Target, an S26 family signal peptidase from Streptomyces: MVENRRRRFAFEVLEVTGPSMVPTLLHGDRLVVRYGASVRRGAVVVLRHPFQQDLLVVKRAVERRPGGSWWVLGDNPYNETGDSTVYGAVPDELVLATAVLRFRPAAPDQRSLRARLSWAVSALRPLWADPSASRRLRAR

Starting binder, a 116-residue nanobody (VHH): EVKLVESGGGLVQPGGSLRLSCAASGSIFSKFAAGWYRQTPGKQRDLVADISAGGIPDYGDSVKGRFTISRDNTKNTVYLQMNSLKPEDTAVYYCYGANSRGNRYWGQGTQVTVSS

Predicted structure:
Amino acid sequence: MVENRRRRFAFEVLEVTGPSMVPTLLHGDRLVVRYGASVRRGAVVVLRHPFQQDLLVVKRAVERRPGGSWWVLGDNPYNETGDSTVYGAVPDELVLATAVLRFRPAAPDQRSLRARLSWAVSALRPLWADPSASRRLRAR
Amino acid sequence: EVKLVESGGGLVQPGGSLRLSCAASGSIFSKFAAGWYRQTPGKQRDLVADISAGGIPDYGDSVKGRFTISRDNTKNTVYLQMNSLKPEDTAVYYCYGANSRGNRYWGQGTQVTVSS
Repeated sequence: MVENRRRRFAFEVLEVTGPSMVPTLLHGDRLVVRYGASVRRGAVVVLRHPFQQDLLVVKRAVERRPGGSWWVLGDNPYNETGDSTVYGAVPDELVLATAVLRFRPAAPDQRSLRARLSWAVSALRPLWADPSASRRLRAR
Repeated sequence: EVKLVESGGGLVQPGGSLRLSCAASGSIFSKFAAGWYRQTPGKQRDLVADISAGGIPDYGDSVKGRFTISRDNTKNTVYLQMNSLKPEDTAVYYCYGANSRGNRYWGQGTQVTVSS
């Protein structure tokens, strides 16, 4: 069946929860992901948690491993458990999508002109593959 | 503080076997991935094998089928069974443990030498 071949690269919008990708992603960010794209070193990826495969998590793919897996890390310098430091390298079949864009919704109580201008500048950001990002952030 | 103590290295003939052990002090070792890297002089450390907290192994290409990693969380210990050893397996073998900050902690290393 090849009916949805174009939809292999279909986009989906996911909501970010939890702090593991701070400051790259904050709780409440909307994440535009692309399914079926190849994973480049340093990309932000959506994957099924290896121990709880109905759970989707967002991490950075930092190291390609032999045999078709990725060592993934959260970006947060204060580290939450839940990346390869616990579950090891993630097989390619569990890495579902790459994140290409982050949208940050306006805060519900955003009243001041300064807050609205700050939001307009930062609301939408591309997510580039950055092979050293987690290492730089965690060194702090 | 977690200290890692490797043991089981030594001199062995080609085709022989060795079993490395890595014992950790402290209870958090079993909550994280652990494993082995090796280093020959003048080269970077290369992955040999690692194992998740849940016991799922991953191997470097050059050792698949010959080496087996396992862990015993009741003893806070990771093992590397090395079979069919070749001269190119000669290296210092370093145990590592991961932590929640994304760092790896290393032992002092144990020498494995494969020669006739």

The site combined the target's strand residues E63, R65 and W71, its helical T85–Y87 stretch, and R138 near its C-terminus. All three binder CDRs reached it, with help from the framework. Numbering is sequential along each chain rather than by an antibody scheme. Every structure and binding effect described here was computed, not measured.

## Variant 1

A98→Y enlarged a CDR3 alanine that rested against target T85. Predicted affinity improved, and the variant became the parent sequence. The tyrosine kept T85 and also reached target R140, probably filling space the methyl group had left empty.

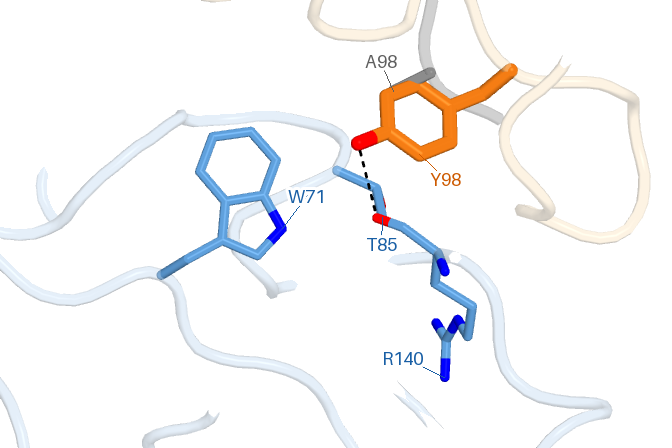
A98→Y beside target W71, T85 and R140, with the old side chain gray, the new one orange and target residues blue. In every panel, a dashed line is a polar contact in that particular model; the description keeps to bonds found in a majority of the models.

## Variant 2

A33→P replaced a CDR1 residue whose backbone hydrogen-bonded to that of target T85. The model indicated a much weaker interface, with no reliable placement of the binder. Proline lacks an amide hydrogen and restricts the backbone, either of which could have disrupted that pairing.

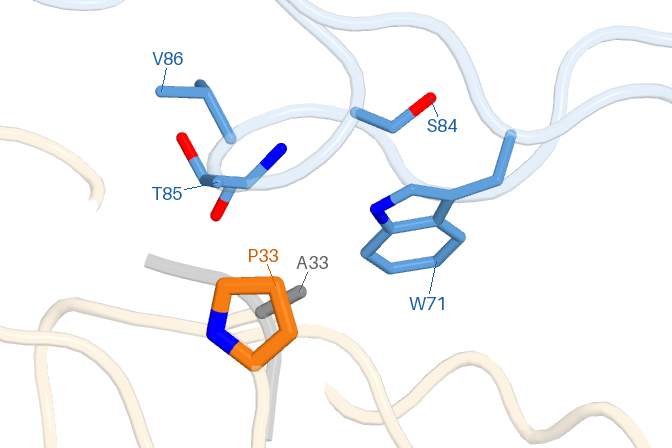
A33→P near target W71 and S84–V86.

## Variant 3

A53→I in CDR2 came with N103→D in CDR3. A53 had packed against target V86 and shared a backbone hydrogen bond with it, while N103 only grazed target R140. The prediction was far worse. No dependable pose emerged, and this variant alone could not separate the substitutions.

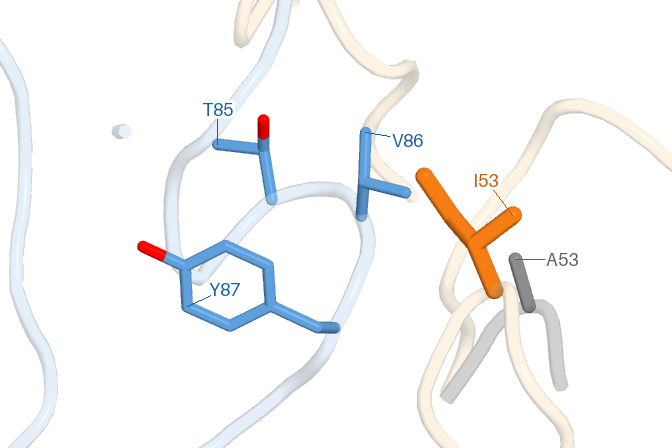
A53→I near target T85–Y87, with the variant laid onto the earlier pose.

## Variant 4

A53→I was next made alone, at the same contact with target V86. Expected binding fell sharply, again without a credible pose. Isoleucine was therefore sufficient for a large loss, perhaps because its branched side chain crowded the closely paired backbones.

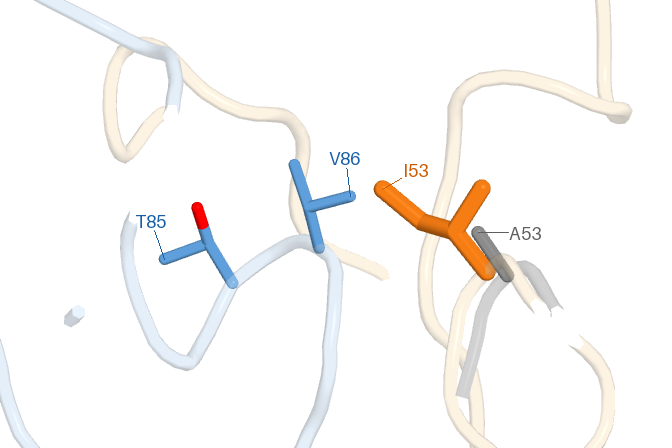
A53→I near target T85 and V86, superimposed on the earlier pose.

## Variant 5

I56→V and R101→N changed a CDR2 residue with no stable target contact and a CDR3 residue that brushed target P77 and Y78. Predicted affinity was much higher, and both entered the parent sequence.

V56 packed against target F51 and Y87, while N101 lightly touched target P77, Y78, R138 and R140. Binder A53 gained a backbone hydrogen bond with target T85. The smaller valine may have let CDR2 settle against the aromatic rings, but neither substitution was isolated.

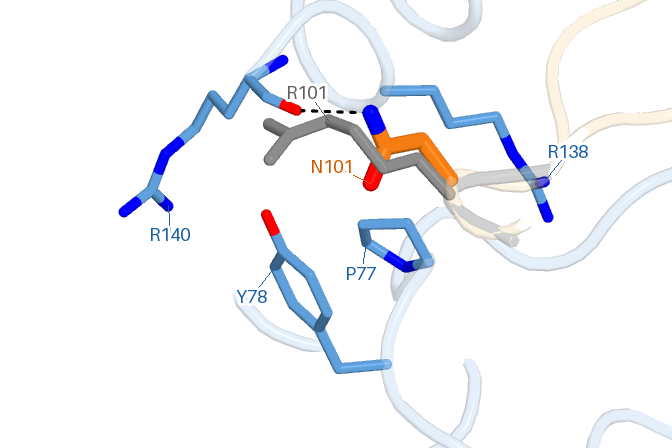
R101→N near target P77, Y78, R138 and R140, with the old binder laid onto the new pose.

## Variant 6

A33→I was paired with Y59→F in CDR2. A33 had lain against target W71 and T85, bonding to the T85 backbone, and Y59 had skimmed target P66. Compared with the parent sequence, the variant showed a large loss of computed affinity.

I33 retained the alanine's contacts, and F59 had no steady partner. Binder F32 gained target V86, but binder Y37, D50 and S52 lost contacts with target E63, W71 and V86, respectively. Added bulk at 33 may have displaced them, although Y59→F could also have contributed.

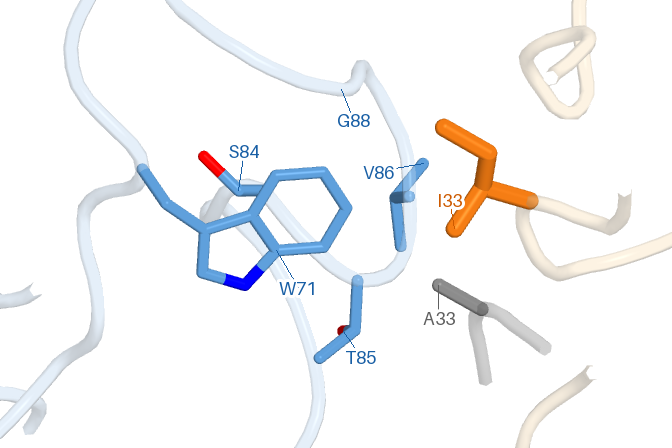
A33→I among target W71, S84–V86 and G88.

## Variant 7

D58→Y removed a CDR2 salt bridge to target R65. Predicted affinity declined steeply, and the binder could not be placed with confidence. A bulky, neutral ring was presumably a poor replacement for a carboxylate beside arginine.

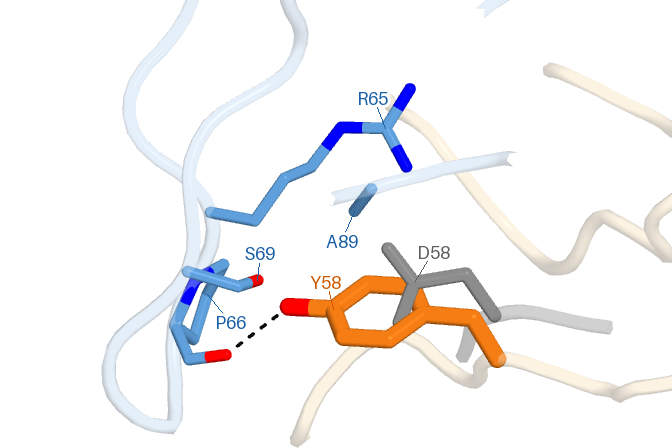
D58→Y near target R65, P66, S69 and A89.

## Variant 8

S100→D and N103→S both lay in CDR3. S100 had just reached target P77, whereas N103 packed against target R138 and hydrogen-bonded to its backbone. The modelled interface weakened.

Neither new residue held a steady contact, and CDR2's hydrogen bonds to target T85 and V86 rearranged. Serine may have been too short to reach R138, though the aspartate's share was unresolved.

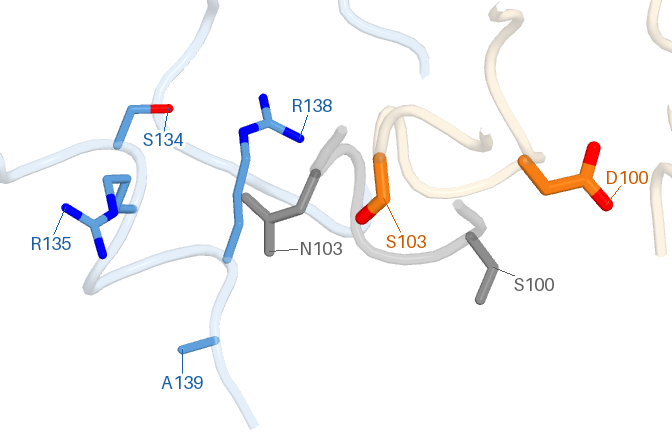
N103→S and S100→D with target S134, R135, R138 and A139.

## Variant 9

D50→H in CDR2 accompanied Y96→L in CDR3. D50 had formed a salt bridge with target R65 and leaned on target W71, both of which Y96 touched only faintly. The computed verdict was much worse, with no trustworthy pose. Losing the acid was a plausible cause, as at position 58, but was not tested separately.

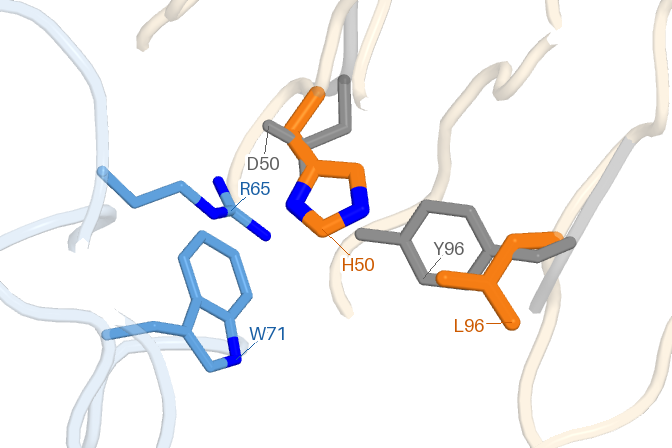
D50→H and Y96→L near target R65 and W71, overlaid on the earlier pose.

## Variant 10

Y59→L replaced the ring that skimmed target P66. With this substitution, expected binding went down. Leucine made the same marginal contact, so the contacts did not explain the decline.

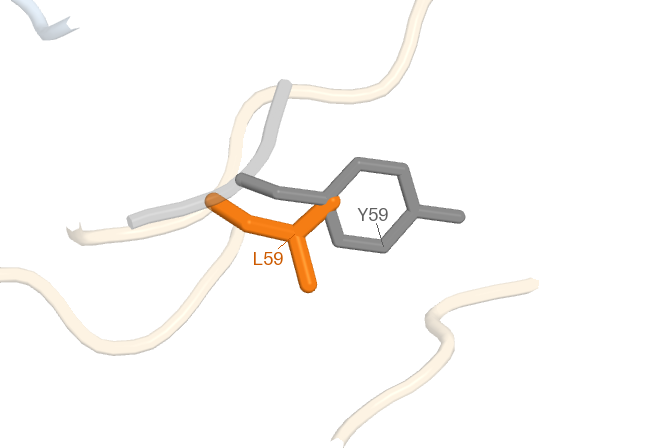
Y59→L, with no target residue close enough to be drawn.

## Variant 11

S52→H and Y98→R altered CDR2 and CDR3. S52 had hydrogen-bonded to the backbone of target V86 and packed against V86 and Y87. Y98 had hydrogen-bonded to target W71 and rested on T85. Predicted affinity was far lower, and no convincing pose was found. Histidine might have overfilled the serine's space, or arginine might have suited this arginine-rich site poorly.

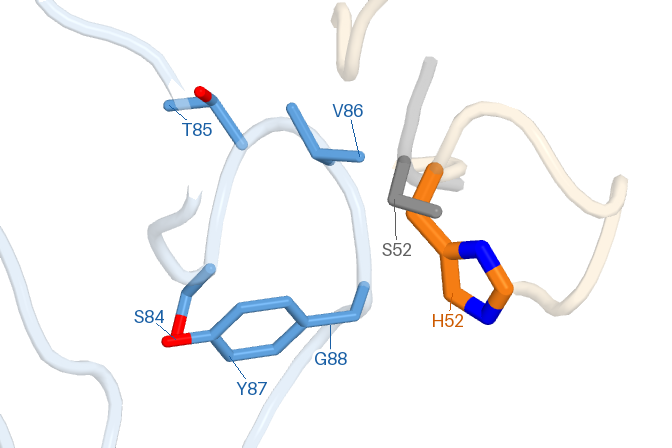
S52→H beside target S84–G88.

## Variant 12

N101→D put a negative charge on a residue in light contact with target P77, Y78, R138 and R140. Relative to the parent sequence, the variant lost much of its computed affinity.

The backbone of D101 hydrogen-bonded to target R138, but no salt bridge formed. Binder D50 lost target W71, and CDR2's hydrogen bonds shifted. The carboxylate may have paid for shedding water without finding a charged partner.

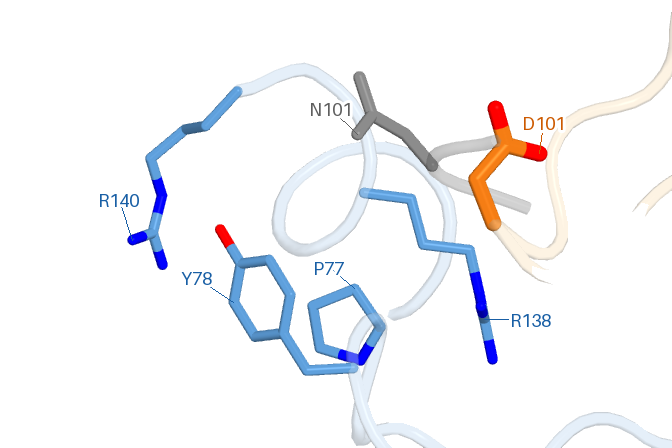
N101→D near target P77, Y78, R138 and R140.

## Variant 13

N103→W and R104→N changed adjacent CDR3 residues. N103 had held target R138, and R104 had formed a salt bridge with target E63, despite lying near the like charge of target R65. Predicted affinity dropped greatly, and the pose was uncertain. Tryptophan's bulk, the missing positive charge, or both could have been responsible.

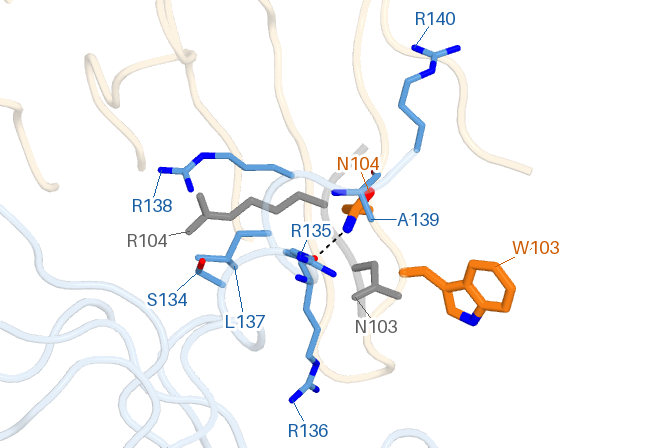
R104→N and N103→W alongside target S134–R140.

## Variant 14

G102→D added a side chain to a CDR3 glycine whose backbone hydrogen-bonded to target R138. The model showed a far weaker interface.

D102 only brushed target P77 and R136, and binder N103 lost its hold on R138, although binder R104 and W106 gained packing against target L137 and A139. The loop probably relied on glycine's conformational freedom.

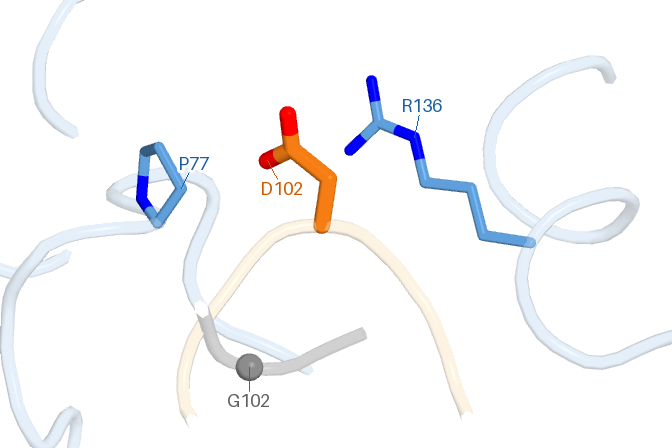
G102→D near target P77 and R136, with the old binder placed on the new pose.

## Variant 15

G54→L in CDR2 was combined with N101→R, which restored the starting arginine. G54 had shared a backbone hydrogen bond with target V86, while N101 made only its light contacts around target P77 and R138. The prediction was better, and both substitutions joined the parent sequence.

L54 kept the backbone bond and packed against target F51, V86 and Y87. R101 lay against target P77 and Y78 and hydrogen-bonded to Y78 and R138, while binder G102 lost its bond to R138. Either the hydrophobic packing or arginine's reach could explain the gain. The result also cautioned against crediting asparagine for variant 5.

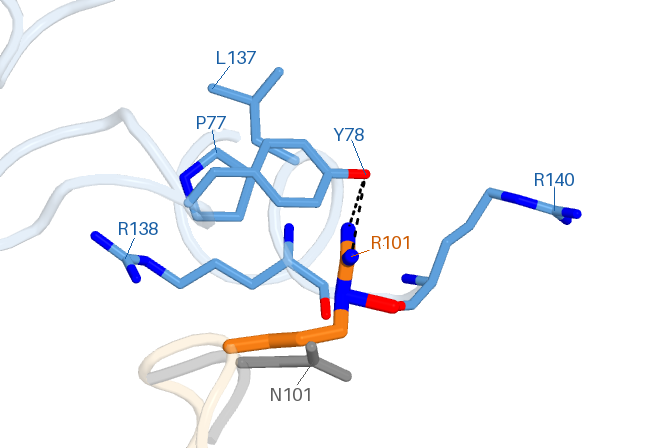
N101→R among target P77, Y78, L137, R138 and R140.

## Variant 16

A53→I was applied to the updated parent sequence, where the A53 backbone bonded to target T85. Expected binding fell, though less severely than in variant 4.

I53 kept that bond and packed against target T85 and V86, and a few contacts appeared elsewhere. However, binder F32 and A33 both lost T85, including A33's backbone bond. Isoleucine seemed to gain its packing by displacing CDR1.

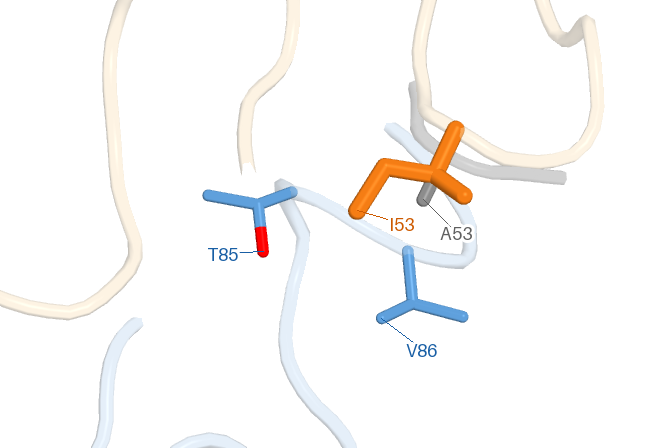
A53→I next to target T85 and V86.

## Variant 17

F32→M replaced a CDR1 ring resting on target T85. S52→A removed the hydroxyl from a residue that bonded to the target V86 backbone and packed against Y87. Predicted affinity was much lower.

M32 scarcely reached T85, and A52 kept only the Y87 contact. Binder A33 lost its backbone bond to T85, and binder Y37 its bonds to target E63 and R65. New contacts from binder S100 evidently did not compensate. Either substitution could have loosened the fit.

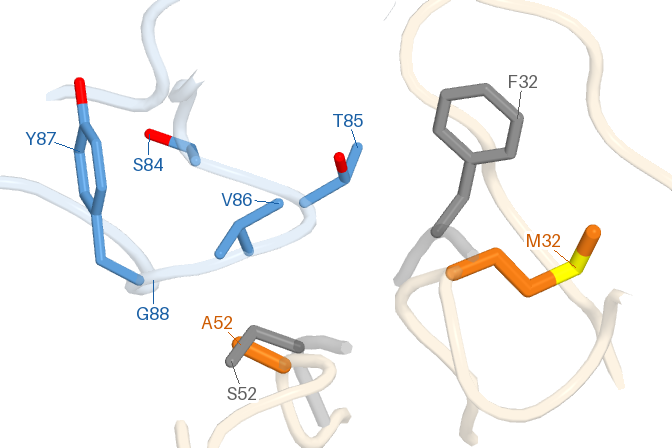
S52→A and F32→M beside target S84–G88.

## What the target favored

The best design was variant 15, carrying A98→Y, I56→V and G54→L, with position 101 back at arginine. Its predicted binding was far better than the starting binder's, and its modelled interface was moderately confident.

Final sequence: EVKLVESGGGLVQPGGSLRLSCAASGSIFSKFAAGWYRQTPGKQRDLVADISALGVPDYGDSVKGRFTISRDNTKNTVYLQMNSLKPEDTAVYYCYGYNSRGNRYWGQGTQVTVSS

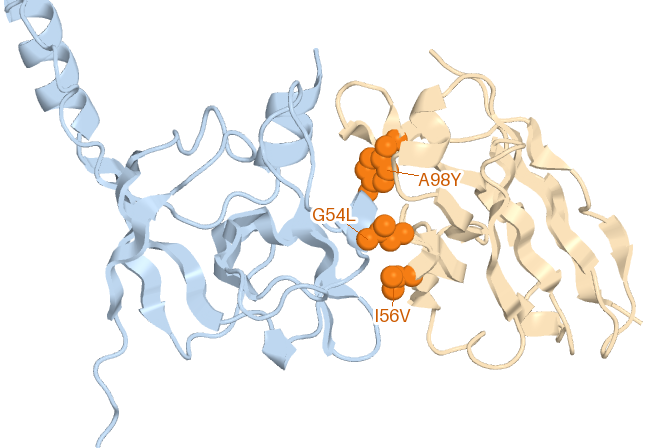
The whole final complex, with the target pale blue, the binder pale orange and side chains differing from the start as orange spheres.

The predictions favored a close backbone fit along target T85 and V86, with alanines at binder positions 33 and 53, a small hydrogen-bonding serine at 52, and F32 resting on T85. Added hydrophobic surface was accommodated around that core: binder L54 and V56 against target F51 and Y87, and Y98 against target L73 and T85, with a hydrogen bond to W71.

They also favored matched charges, with binder D50 and D58 facing target R65, R104 facing target E63, and Y37 hydrogen-bonding to both target residues. Toward target Y78 and R138, the best model used a long R101, a flexible G102 and a hydrogen-bonding N103. Several of these preferences rested on paired substitutions and remained tentative.

The predictions argued against proline at binder position 33, isoleucine at 53, leucine at 59, removing the salt bridges, and placing aspartate at 101 or 102 merely because target arginines lay nearby.